The target is a BspA family leucine-rich repeat surface protein from Mycoplasma yeatsii: MGDKFDTSQVTTIERMFRGAESFNQNINTQEKQKADGSKYTAWDVSKVRDVSAMFQNARAFNQDISKWNVTINDTELFKNFNSGANAEFKDQKLPEKIRNSLRTNS

The starting binder is a nanobody, numbered sequentially rather than by an antibody scheme: DVQLVESGGGVVQPGGSLRLSCVASGYTLSNSWLGWYRQAPGKEREKVAHIYFIGFTDYADSAKGRFTISRDESKNTVYLQMNSLRPEDTAAYYCRAHDYYPDRDYWGQGTLVTVSS

Predicted starting complex, target first:
């Protein structure tokens, strides 16, 4: 089958897990190795332009995704990222950019 | 009207295979995450598999390595390929589509799978 899920060329994932009340899979960014020995980054989200509502109402999700390199500057494009999600899915589990925005109340 | 219609169920011996299909009408599956659920007699309905917008999949432990969820947008259809079937896989299997707007679920009526000698 080759490599695991590679998001390095993905630009849109907004709402992807919205309302997915049983989803709770480790999707944190990590380095992987392909069968030919070359490396890639699993769950590389650096080209994603919109993550709004991605985990809205995702009541089971409680994984650490703090290594996601979110490069989005417009806060509308991560609005409602985890609204209504698992109460433990917050703070240090969040991508740094989103966590910092919430802390500054911007 | 939105309808999800499952097919492909039946009676099969242990170790056998079945492919379930779920065809949508009145609704385009491309804007949903999609899934298969099952309910055995006397048990609660449980997730078997989900497939999300960009093709990422999520399986229950009981299905990993044996079942494969896929979709064909041109036929407005989601599939569940079930291999290495066991008696404990006997259940009614239901298709689920979760619409992002207005955040609504659609369910099929179910297709029966019986795994027995």
């Amino acid at each position: 089958m080759g490599d695991k899920f590679d998001t390095s060329q993905v630009t849109t994932i907004e709402r992807m897990f919205r309302g997915a009340e049983s989803f709770n899979q480790n999707i944190n960014t990590q380095e992987k190795q392909k069968a030919d020995g070359s490396k890639y980054t699993a769950w590389d989200v650096s080209k994603v332009r919109d993550v709004s509502a991605m985990f809205q109402n995702a009541r089971a999700f409680n994984q650490d995704i703090s290594k996601w390199n979110v490069t989005i500057n417009d806060t509308e494009l991560f609005k409602n990222f985890n609204s209504g999600a698992n109460a433990e899915f917050k703070d240090q589990k969040l991508p740094e950019k989103i966590r910092n925005s919430l802390r500054t109340n911007s | 009207d939105v309808q999800l219609v499952e097919s492909g169920g039946g009676v099969v011996q242990p170790g056998g295979s079945l492919r379930l299909s779920c065809v949508a009408s009145g609704y385009t599956l491309s804007n949903s995450w999609l899934g298969w659920y099952r309910q055995a007699p006397g048990k609660e309905r449980e997730k078997v598999a989900h497939i999300y917008f960009i093709g990422f999949t999520d399986y229950a432990d009981s299905a990993k390595g044996r079942f494969t969820i896929s979709r064909d947008e041109s036929k407005n259809t989601v599939y569940l390929q079930m291999n290495s079937l066991r008696p404990e896989d006997t259940a009614a299997y239901y298709c689920r589509a979760h619409d992002y707007y207005p955040d609504r679920d659609y369910w099929g009526q179910g297709t029966l799978v019986t795994v027995s000698s």

The site lies almost entirely in target loops, centred on the stretch from Thr12 to Gln25, where hydrophobic and polar residues mingle. Every structure and outcome here is computed, not measured. Our starting design, the current lead, has no reliably modelled position on the target.

## Trial 1: position 52

We begin in the binder's CDR2 with p.Tyr52Arg, replacing a ring whose contacts are unknown with a long, positive side chain. Predicted affinity falls. The variant has no dependable pose either, so contacts cannot tell us why.

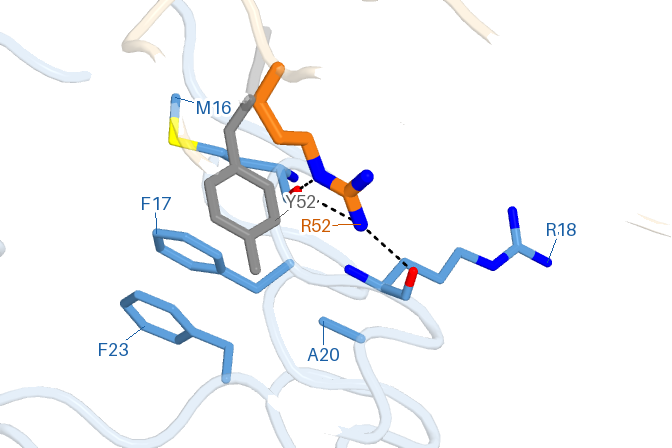
The change p.Tyr52Arg near target Met16, Phe17 and Arg18, with the old side chain gray, the new one orange and target residues blue. Only one of the repeated predictions is pictured each time, with dashes for its possible hydrogen bonds; some don't hold up in repeat predictions, and the text doesn't count them.

## Trial 2: position 52

Now take the opposite charge, p.Tyr52Asp. This is predicted to diminish binding, and the placement stays uncertain. Since neither charge helps, the ring itself may matter.

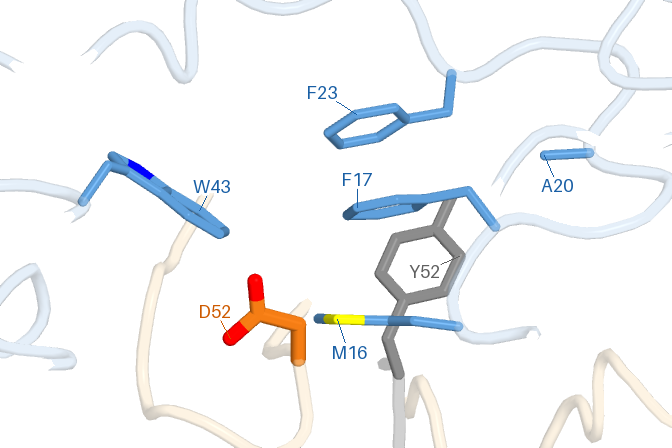
The change p.Tyr52Asp near target Met16, Phe17 and Phe23.

## Trial 3: position 56

With p.Phe56Ser, another CDR2 ring of unknown contacts becomes small and polar. The variant is inferior by the score. It remains unplaced, so lost hydrophobic surface is only a guess at the cause.

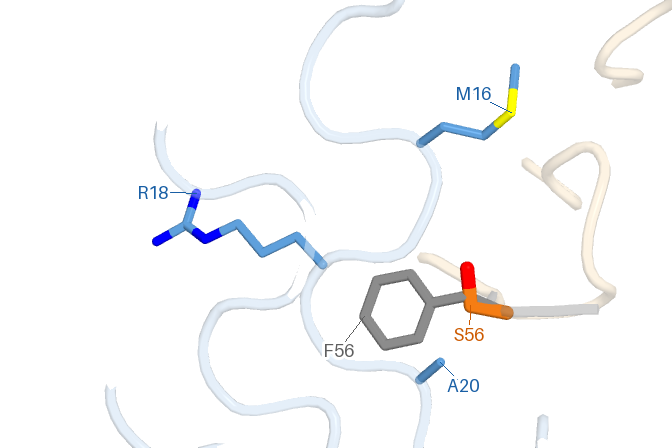
The change p.Phe56Ser near target Met16, Arg18 and Ala20, with the old binder laid onto the new pose.

## Trial 4: position 58

Further along CDR2, p.Asp58Gln lengthens a side chain with no assigned partner and removes its charge. Predicted affinity drops, and no trustworthy interface emerges to explain it.

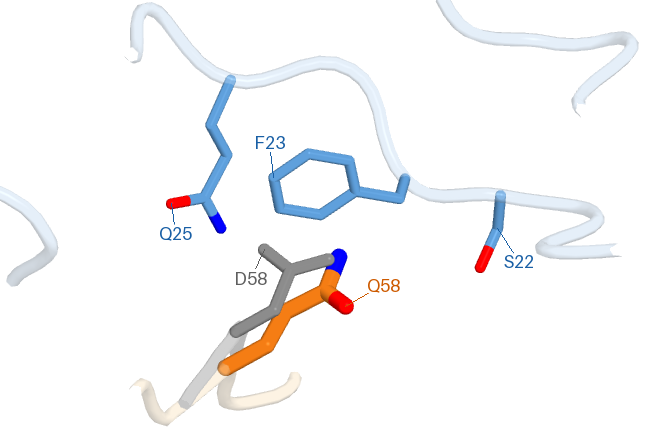
The change p.Asp58Gln near target Ser22, Phe23 and Gln25.

## Trial 5: position 33

In CDR1, p.Trp33Lys exchanges a broad ring, its contacts also unknown, for a flexible cation. The change is predicted to diminish binding. The pose is still unresolved, and we keep the starting design.

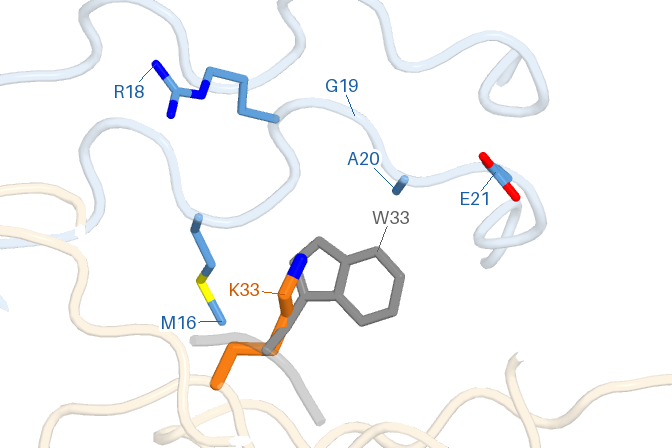
The change p.Trp33Lys near target Arg18, Gly19 and Ala20.

## Trial 6: position 53

Back in CDR2, p.Phe53Leu swaps a ring with no established contacts for a smaller hydrophobe. Predicted affinity rises, and this becomes the current lead. We now have a credible pose, with binder Leu53 resting against target Met16. Perhaps leucine fits where the rigid ring does not.

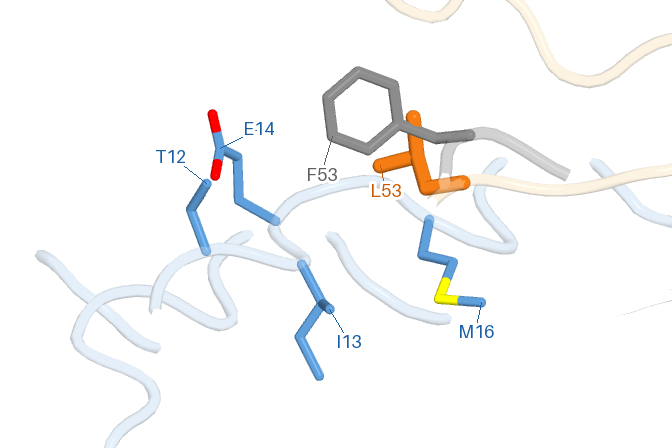
The change p.Phe53Leu near target Thr12, Ile13, Glu14 and Met16.

## Trial 7: position 58

Binder Asp58 lies against target Phe23 and Gln25 and hydrogen-bonds to the latter; p.Asp58Gly removes its side chain. Predicted affinity falls sharply, and the pose becomes unreliable. Glycine probably costs those contacts and loosens the backbone. Given the earlier glutamine result, aspartate's length or charge may matter too.

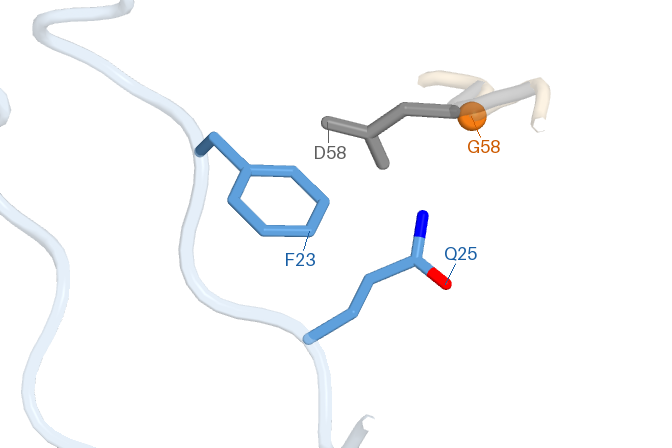
The change p.Asp58Gly near target Phe23 and Gln25, with the variant laid onto the earlier pose.

## Trial 8: position 57

Next door, p.Thr57Asn alters a binder residue whose backbone hydrogen-bonds to target Gln25. The result is inferior by the score, with no convincing pose. Asparagine has the same backbone atoms, so the contact alone does not explain this; branched threonine may help hold the local shape.

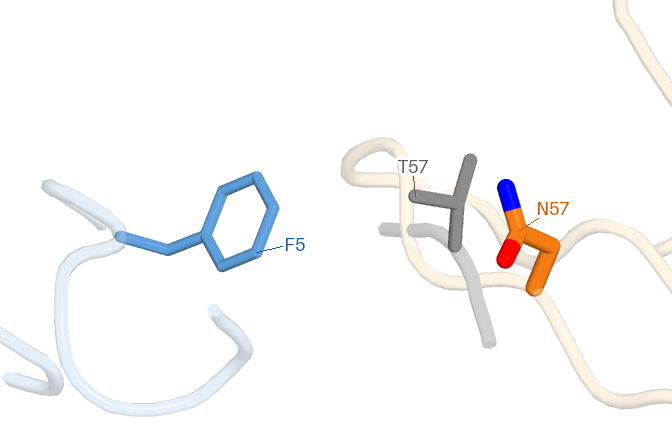
The change p.Thr57Asn, with target Phe5 drawn.

## Trial 9: position 53

What about p.Leu53His, a polar ring for the leucine touching target Met16? Predicted affinity is essentially unchanged, and we keep leucine. Histidine leaves Met16, settles against target Thr12 and hydrogen-bonds to its backbone. The gain and loss seem to cancel.

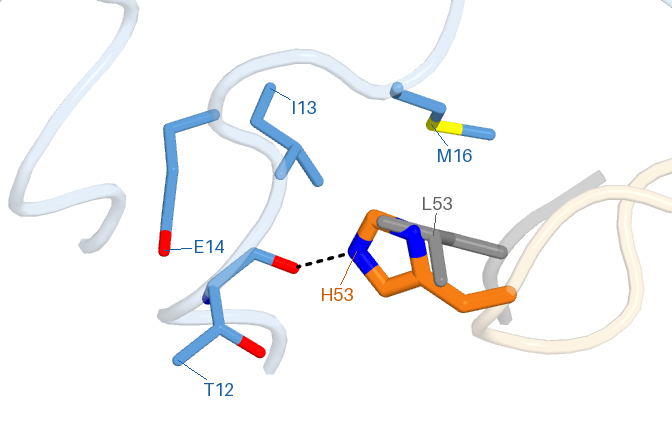
The change p.Leu53His near target Thr12 and Met16.

## Trial 10: position 56

Binder Phe56 sits among target Phe5, Met16, Phe17, Phe23, Gln25, Ile27 and Trp43, and p.Phe56Leu trims it. This is predicted to boost binding, so it joins Leu53 in the current lead.

Leucine keeps those neighbours except Gln25 and Ile27. Binder Ile54 also loses touch with target Val10, and binder Asp58 no longer packs against Gln25. Lost contacts do not explain a gain, but leucine may fill this hydrophobic pocket with less strain.

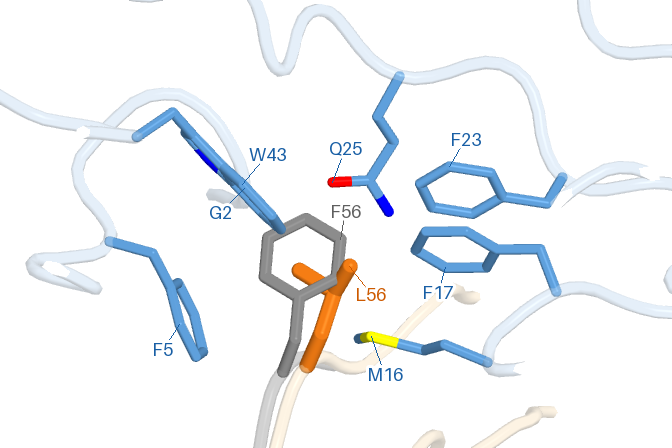
The change p.Phe56Leu among target Phe5, Met16, Phe17, Phe23 and Trp43.

## Trial 11: position 56

With p.Leu56Asn, we keep roughly the same size but put an amide among target Phe5, Met16, Phe17, Phe23 and Trp43. Predicted affinity falls steeply, and the binder can no longer be placed with confidence. As serine also hints, this pocket probably cannot repay the cost of burying a polar group.

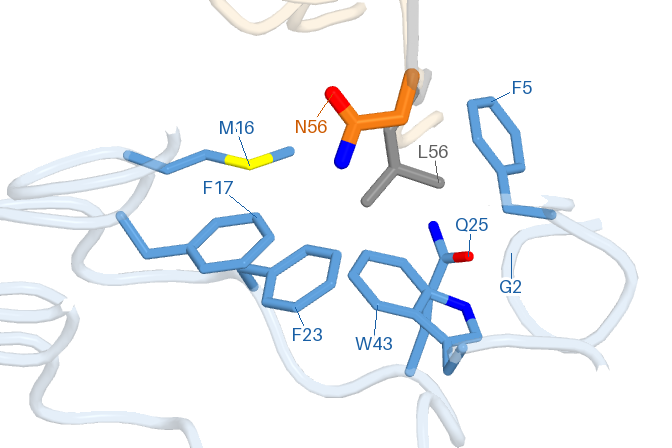
The change p.Leu56Asn among target Phe5, Met16, Phe23 and Trp43, with the variant laid onto the earlier pose.

## Trial 12: position 52

Binder Tyr52 nestles against target Met16, Phe17, Ala20 and Phe23, and p.Tyr52Ser keeps a hydroxyl but drops the ring. The variant is far inferior by the score and lacks a reliable pose. Serine is presumably too short to cover this nonpolar patch.

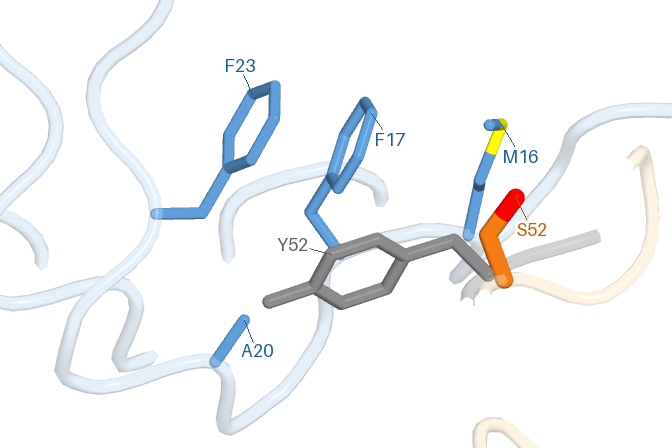
The change p.Tyr52Ser near target Met16, Phe17, Ala20 and Phe23, with the variant laid onto the earlier pose.

## Trial 13: position 52

Facing the same patch, p.Tyr52Trp enlarges the ring. This is predicted to diminish binding greatly, and again the pose is uncertain. Tryptophan may be too bulky. With arginine, aspartate and serine also losing, the patch appears to need tyrosine's size and shape as well as an aromatic surface.

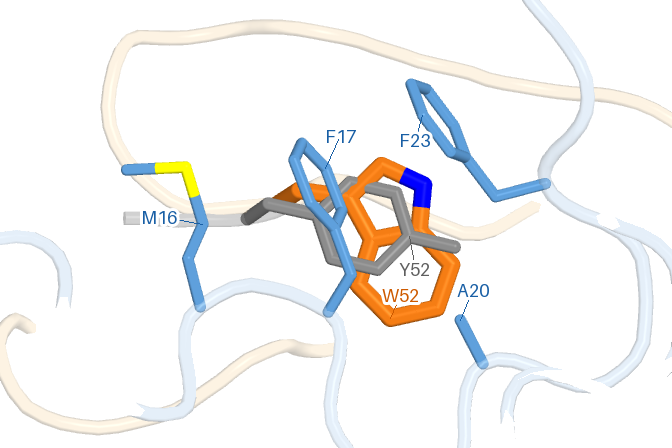
The change p.Tyr52Trp near target Met16, Phe17, Ala20 and Phe23.

## Trial 14: position 103

We move to CDR3 for p.Asp103Tyr, where the aspartate leans on target Arg18. By the score it is about level, and aspartate stays. Tyrosine keeps Arg18, reaches target Gly19 and hydrogen-bonds to target Asn57. These additions bring no net benefit, perhaps because they offset losing a negative charge near arginine.

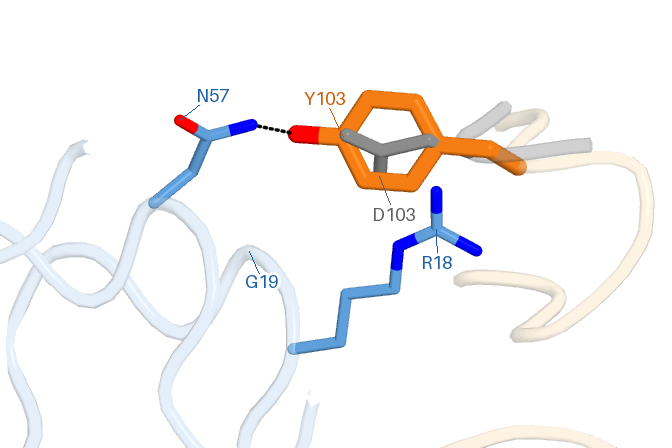
The change p.Asp103Tyr near target Arg18, Gly19 and Asn57.

## Trial 15: position 33

Binder Trp33 hydrogen-bonds to the backbone of target Arg18 and covers Gly19 and Ala20; p.Trp33Gln substitutes a slimmer donor. Predicted affinity falls.

Glutamine retains the hydrogen bond and Ala20, but not Gly19. Elsewhere, binder Tyr52 parts from target Ala20, binder Leu53 from Met16, and binder Tyr100 loses its backbone hydrogen bond to Arg18. The broad ring may brace the surrounding interface, which would fit the lysine result too.

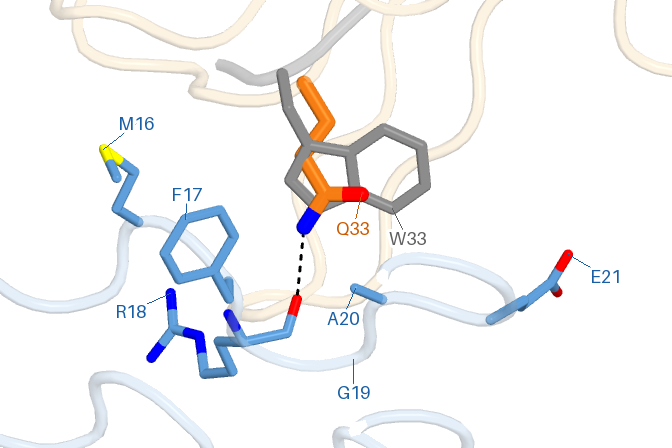
The change p.Trp33Gln near target Arg18, Gly19 and Ala20.

## Trial 16: position 98

In CDR3, binder His98 also hydrogen-bonds to the target's Arg18 backbone and touches Gly19. We try a nonpolar ring, p.His98Phe. Predicted affinity holds about steady, and the current lead stands. Phenylalanine keeps only the Gly19 contact, suggesting that this hydrogen bond contributes little.

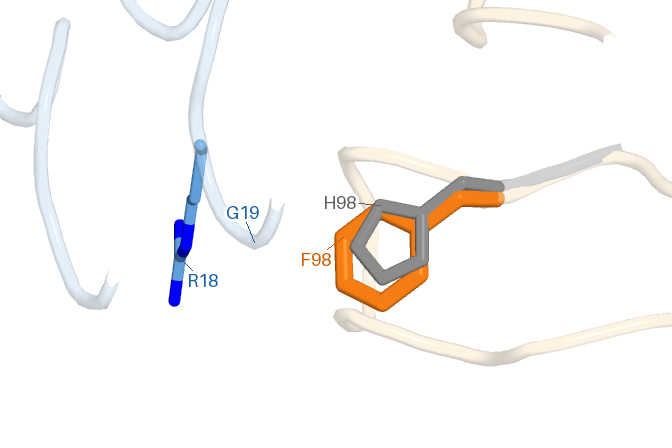
The change p.His98Phe near target Arg18 and Gly19.

## Trial 17: position 53

With p.Leu53Arg, the binder residue touching target Met16 becomes long and positive. Predicted affinity rises substantially, and we carry the change forward.

Arginine keeps Met16 and adds packing against target Ile13. It hydrogen-bonds to target Thr12 and the Glu14 backbone, and forms a salt bridge with Glu14. Histidine trades nonpolar contact for polar contact here, whereas arginine probably gains by supplying both, through its hydrocarbon stem and charged tip.

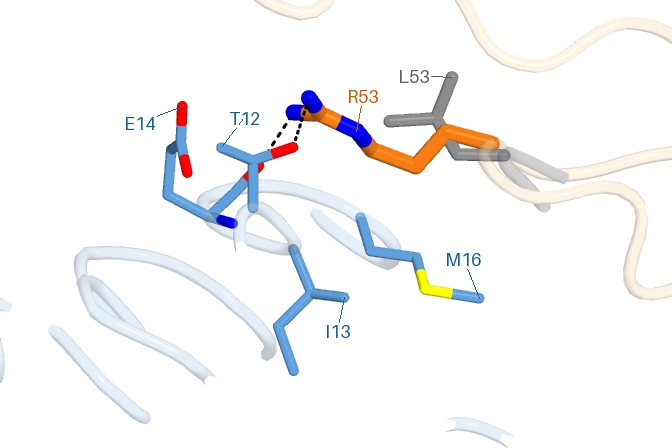
The change p.Leu53Arg near target Thr12, Ile13, Glu14 and Met16.

## What the target wants

The best design overall is p.Phe53Arg + p.Phe56Leu, far superior to the start by the score and with a confidently modelled interface: DVQLVESGGGVVQPGGSLRLSCVASGYTLSNSWLGWYRQAPGKEREKVAHIYRIGLTDYADSAKGRFTISRDESKNTVYLQMNSLRPEDTAAYYCRAHDYYPDRDYWGQGTLVTVSS

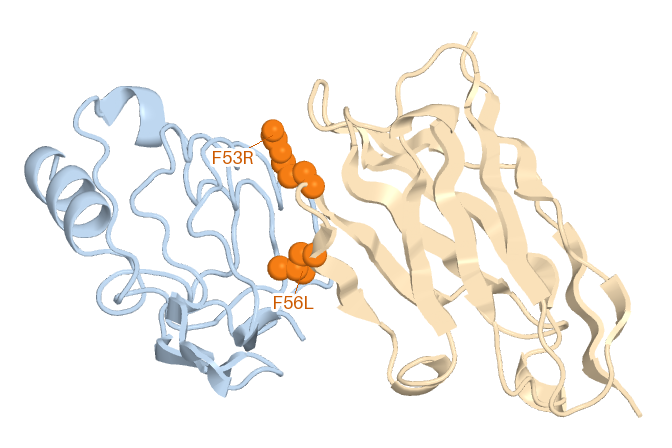
The final complex, with the target pale blue, the binder pale orange and side chains that differ from the start as orange spheres.

The predictions favor an interface carried by CDR2. They want tyrosine at binder position 52 against target Met16, Phe17, Ala20 and Phe23, and a moderate hydrophobe, leucine, at 56 among Phe5, Met16, Phe23 and Trp43. Position 53 does best with arginine, spanning Met16 and acidic Glu14. Binder Thr57 and Asp58 are worth keeping for target Gln25, as is Trp33 in CDR1 over Arg18 to Ala20.

CDR3 positions 98 and 103 each tolerate the aromatic replacement tried. Binder Ile54 and Tyr100 add modelled packing, binder Lys47 hydrogen-bonds to target Ser22, and binder Arg96 pairs with target Glu21, though none is tested here.

The predictions argue against polar residues at 56, charged, smaller or bulkier ones at 52, losing the ring at 33, asparagine at 57, and glycine or glutamine at 58. Throughout, they favor a side chain that matches its surroundings over one that simply touches more of the target.